Substitutions in a minibinder against a Rhodomicrobium NUDIX hydrolase

This site on the NUDIX hydrolase from Rhodomicrobium poses a mixed chemical problem. A binder has to cover hydrophobic side chains on a helix and nearby loops while accommodating the acidic groups and exposed backbone around them. All structures and outcomes here are computed predictions, untested at the bench.

Target sequence: MSSFYPRAGVSIAVFRGSAVLLVRRGKAPYAGMWSLPGGAVLLGETAREAAGRELFEETGFLASALTLGDVADALARDDEGAVAVHYMIAVFAAEDVTGVLAAGGDAAEARFFTDEQRVRLVCTPGLETAIGNAKAALSKGSS

Starting binder, 79 residues: QTIQELLLYFLRKGTPKILEAAIRQVEAILKAADDGDDEALNGSLSEEDLEEFRVFLKELKKYEGKPSYDLRPILEVFQ

At the start, the binder's first helix lies against target G52, F56 and L62, and its second runs from target F56 and E57 to the loop around V100. Each trial modifies the reference, meaning the best design so far, and is compared with it.

Trial 1 combines A21L, A22M and A40I, and is disfavored by the calculation. In helix 2, A21 rests against target F56 and E57, which leucine only grazes. M22 gains contact with target F56 and the loop residue I40 with V100, but the binder shifts and its R24 loses a hydrogen bond to the target E57 backbone. Crowding at position 21 is a plausible cause.

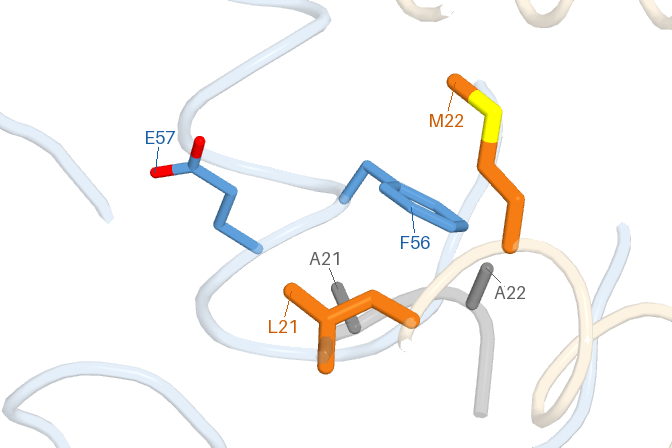
A21L and A22M beside target F56 and E57, with old side chains gray, new ones orange and target residues blue. In every panel, a dashed line is a polar contact in that particular model; the description keeps to bonds found in a majority of the models.

Trial 2, K17H in helix 2, leaves the calculation about indifferent. Lysine lies against target E57 and forms a salt bridge with D106. The shorter, mostly neutral histidine loses the bridge and hardly reaches E57, suggesting that this charge pair is dispensable. The reference keeps lysine.

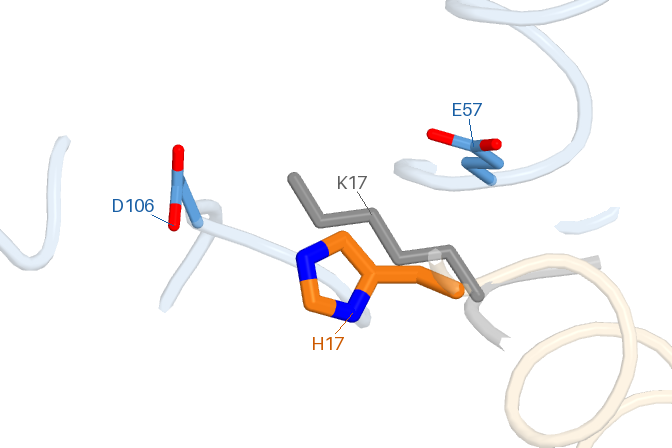
K17H with target E57 and D106.

Trial 3, L75E, is favored and enters the reference. Neither side chain at this helix 4 position makes lasting contact with the target. Binder I3 and L6 gain contact with target T98, but the contacts do not show how the substitution brings this about.

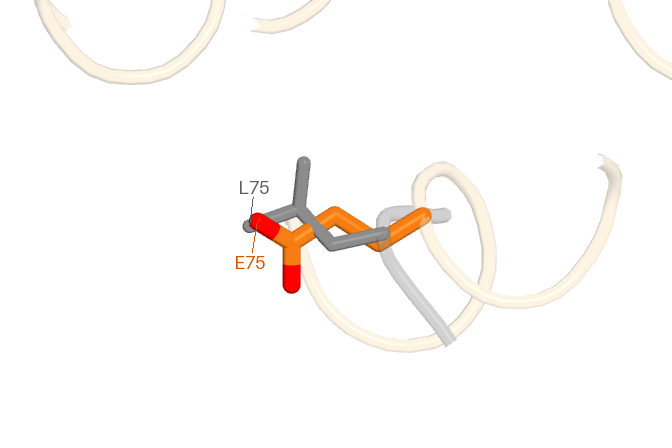
L75E, with no target residue near enough to draw.

Trial 4 brings L6Q, F10Y and E52K, which the calculation strongly favors, and all three are carried forward. In helix 1, Q6 keeps leucine's contact with target L62 and adds a hydrogen bond to T98. Y10 covers target G52, R53, F56 and L62 as phenylalanine does, and also hydrogen-bonds to the G52 backbone. Binder position 52, in helix 3, stays off the interface. Adding polar bonds while preserving packing probably helps, though no single substitution can be credited.

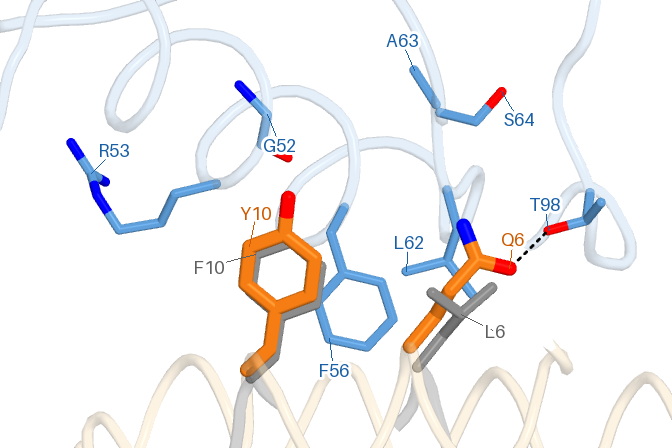
F10Y and L6Q among target G52, F56, L62 and T98.

In trial 5, Y10M, V55I and L71F are together neither favored nor disfavored, so the reference stands. Methionine touches the same four target residues as tyrosine without the hydrogen bond, while binder positions 55 and 71 have no stable target contact. Unless those two compensate, a flexible hydrophobic chain can apparently replace the ring.

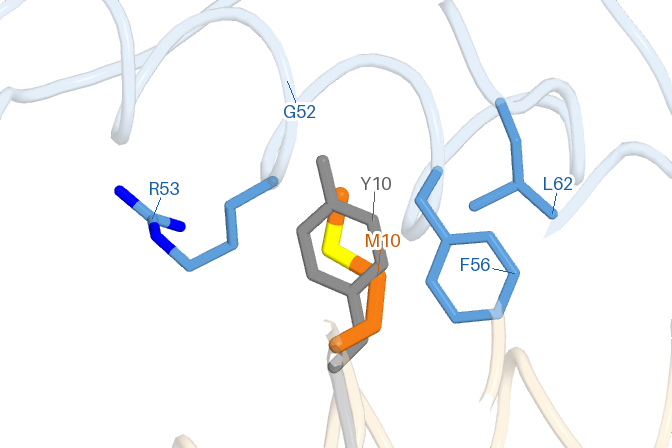
Y10M against target G52, R53, F56 and L62.

Trial 6, A28Y, is strongly disfavored. The helix 2 alanine sits against target V100, and tyrosine extends that contact to A102. Elsewhere, binder Y10 loses its bond to target G52, and binder I18 comes off target F56. The ring probably needs more room than this close approach allows, disturbing the fit farther along.

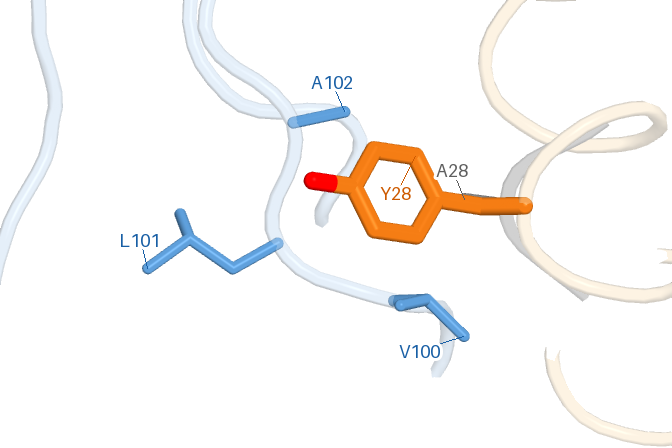
A28Y beside target V100, L101 and A102.

Trial 7 makes Q6F, A28S and A32S, a set the calculation disfavors. F6 spreads over target L62, A63, S64 and T98 but cannot form glutamine's hydrogen bond to T98. S28 retains contact with target V100, and S32 newly brushes it. The cost may come from the missing bond or from placing hydroxyls beside a hydrophobic valine.

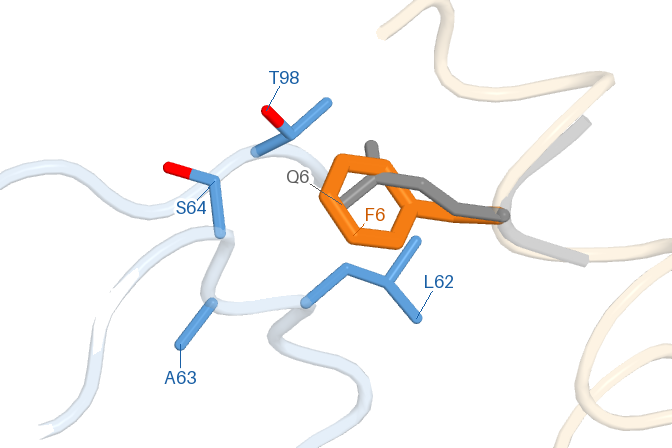
Q6F with target L62, A63, S64 and T98.

In trial 8, I3Y, A28W and A40M are strongly disfavored. In helix 1, Y3 reaches beyond target L62 to T98 and G99, while W28 and M40 both lie on target V100. The hydrogen bonds from binder Q6 and Y10 disappear, as does the contact of binder A21 with target E57. Given trial 6, bulk at position 28 is the likeliest cause.

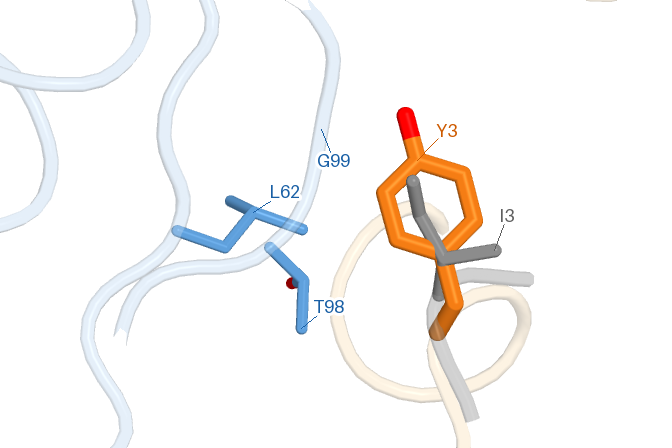
I3Y near target L62, T98 and G99.

Trial 9 pairs Y10N with A22L, and the calculation disfavors it by a wide margin. Of tyrosine's four target partners, asparagine keeps only F56, and the backbone hydrogen bond is gone. L22 presses on target F56, which alanine only skims. Either the short reach at position 10 or the added volume at 22 could be responsible.

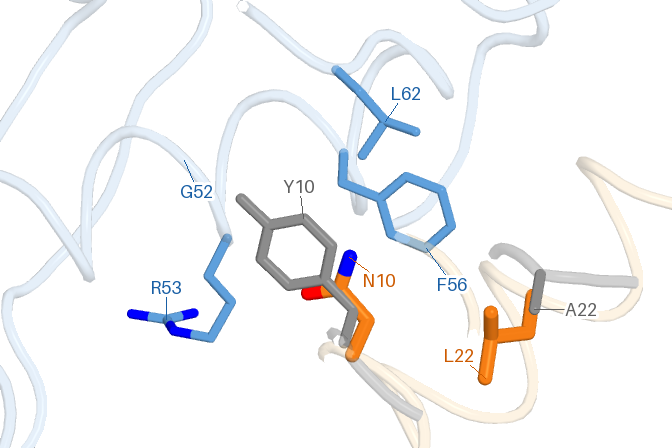
Y10N and A22L with target G52, R53, F56 and L62.

Trial 10, comprising I3G, K17R and A32L, is also strongly disfavored. R17 adds a salt bridge with target E57 and L32 reaches target V100, but G3 gives up most of the contact with target L62. Binder Q6 switches its hydrogen bond from target T98 to the A63 backbone, and binder I18 leaves target F56. Glycine may loosen helix 1 as well as removing packing, although its effect is not isolated.

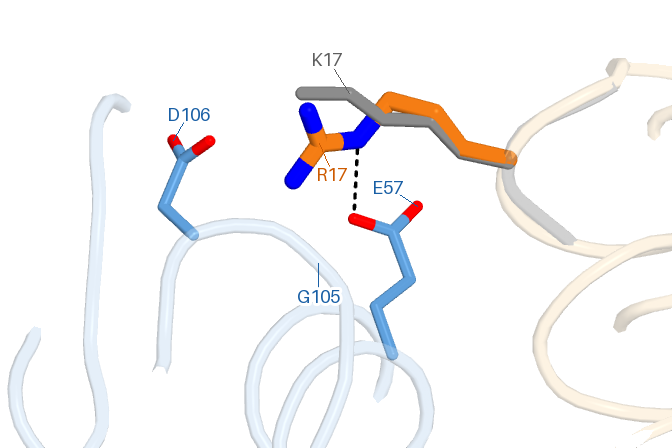
K17R beside target E57, G105 and D106.

Trial 11 introduces Q6N and Y10F, and the pair is disfavored. N6 still touches target L62 and bonds to T98, whereas F10 keeps its packing but loses the bond to target G52. Binder I3 also parts from target L62. The missing hydroxyl may matter for an aromatic side chain here, or the shorter amide may pull helix 1 out of place.

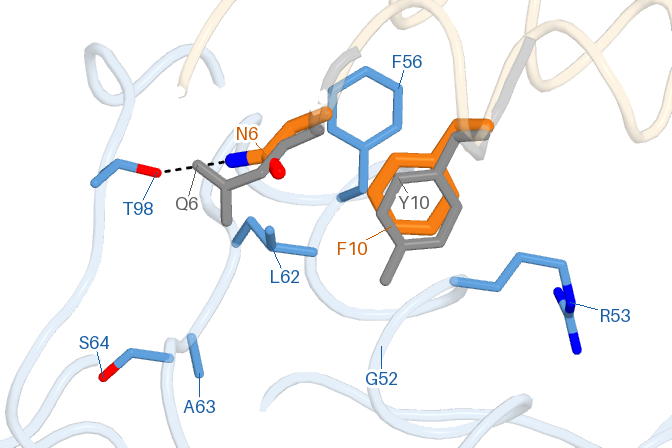
Y10F and Q6N among target G52, F56, L62 and T98.

In trial 12, A40D and L45I make little difference to the calculation and are not kept. Both lie in a binder loop. D40 turns alanine's marginal contact with target V100 into a fuller one, and binder position 45 stays clear of the target. Extra contact from this loop seems to offer little.

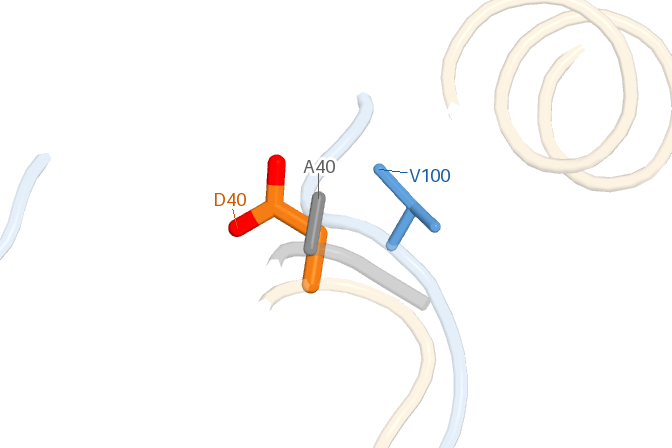
A40D next to target V100.

Trial 13, K17L, is disfavored. Leucine stays against target E57 but loses the salt bridge with D106. Histidine loses that bridge without penalty, so the likelier problem is a purely hydrophobic side chain beside carboxylates that prefer water or polar partners.

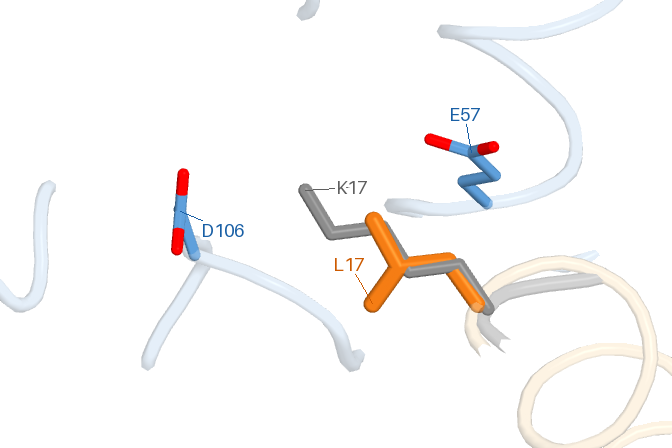
K17L with target E57 and D106.

Trial 14 combines Y10Q with F56A in the binder's helix 3, and the calculation favors it, making this the new reference. Q10 keeps only the contact with target F56 and gives up tyrosine's bond to G52. Binder position 56 has no persistent target contact before or after. Meanwhile, binder K13 forms a salt bridge with target E45, and binder A22 settles onto target F56. These gains may outweigh the losses, but either substitution could produce them.

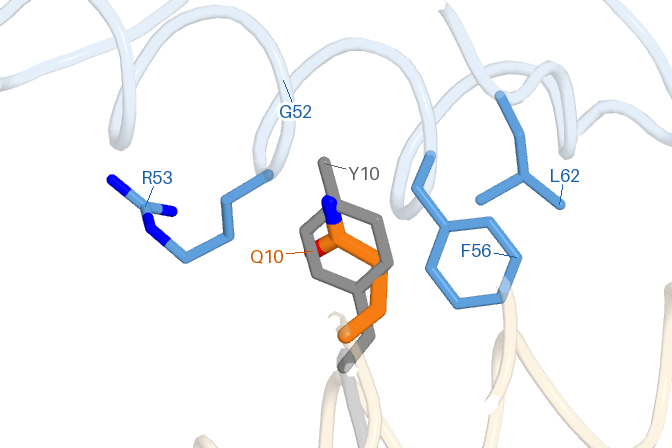
Y10Q with target G52, R53, F56 and L62.

In trial 15, Q25L and I29W in helix 2 are strongly disfavored. Q25 hydrogen-bonds to the backbone of target G60 and V100. Leucine still touches target F56 and G99 but makes neither bond, and W29, like isoleucine, only skirts the target. Binder Q6 also loses its bond to target T98, and I3 and L7 come off target L62. The glutamine amide probably anchors the binder, though the bulky tryptophan may share the blame.

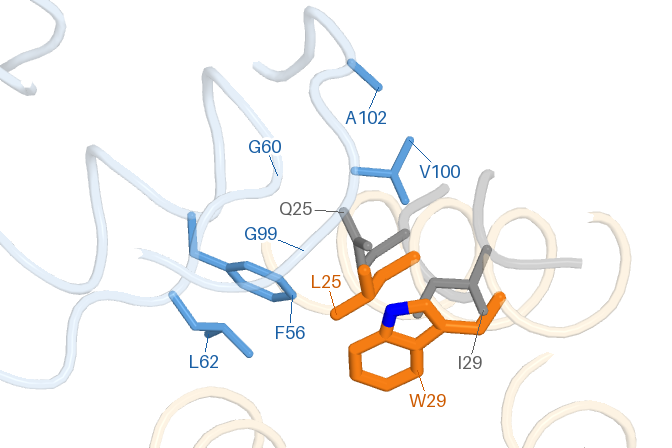
Q25L and I29W near target F56, G60, G99 and V100.

Trial 16 makes A21I alone, which the calculation strongly disfavors. Isoleucine touches target F56 and E57 just as alanine does. However, binder R24 loses its bond to the target E57 backbone and binder K13 its bridge to target E45, although K17 gains one with E57. As in trial 1, a larger side chain here seems to wedge helix 2 out of position.

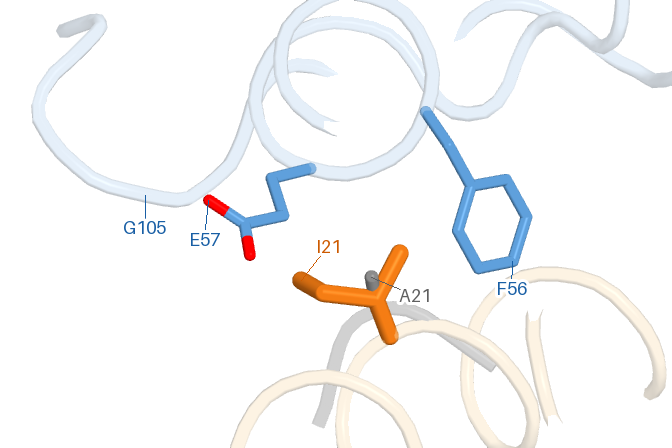
A21I against target F56, E57 and G105.

The best design overall is the one from trial 14, carrying L6Q, F10Q, E52K, F56A and L75E. It is strongly favored over the start, and its interface is predicted with confidence.

Final sequence: QTIQEQLLYQLRKGTPKILEAAIRQVEAILKAADDGDDEALNGSLSEEDLEKFRVALKELKKYEGKPSYDLRPIEEVFQ

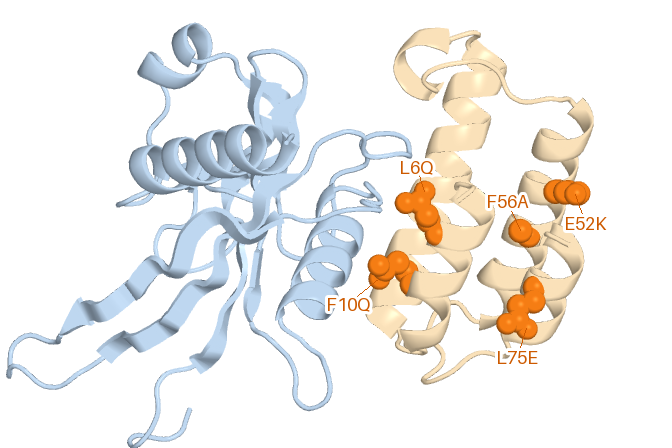
The final complex, with the target pale blue, the binder pale orange and side chains that differ from the start as orange spheres.

The predictions favor a binder that surrounds target F56 with L7, Q10, I18, A21, A22 and Q25, and covers target L62 with I3, Q6 and L7. Polar side chains secure the edges: binder Q25 bonds to the backbone of target G60 and V100, R24 to the backbone of target E57, and Q6 to target T98, while K13 pairs with target E45. Binder position 10 accepts tyrosine, methionine or glutamine in the combinations tried, and position 17 does better with lysine or histidine than with leucine.

The clearest predicted preference is for alanine at binder positions 21 and 28, where added bulk alone is strongly disfavored. With less certainty, because other substitutions accompany them, the changes to avoid also include glycine at 3, asparagine at 10, larger residues at 22 and hydrophobic replacements for Q6 or Q25. Extra local contact is generally a poor trade in these models when it displaces hydrogen bonds elsewhere along the interface.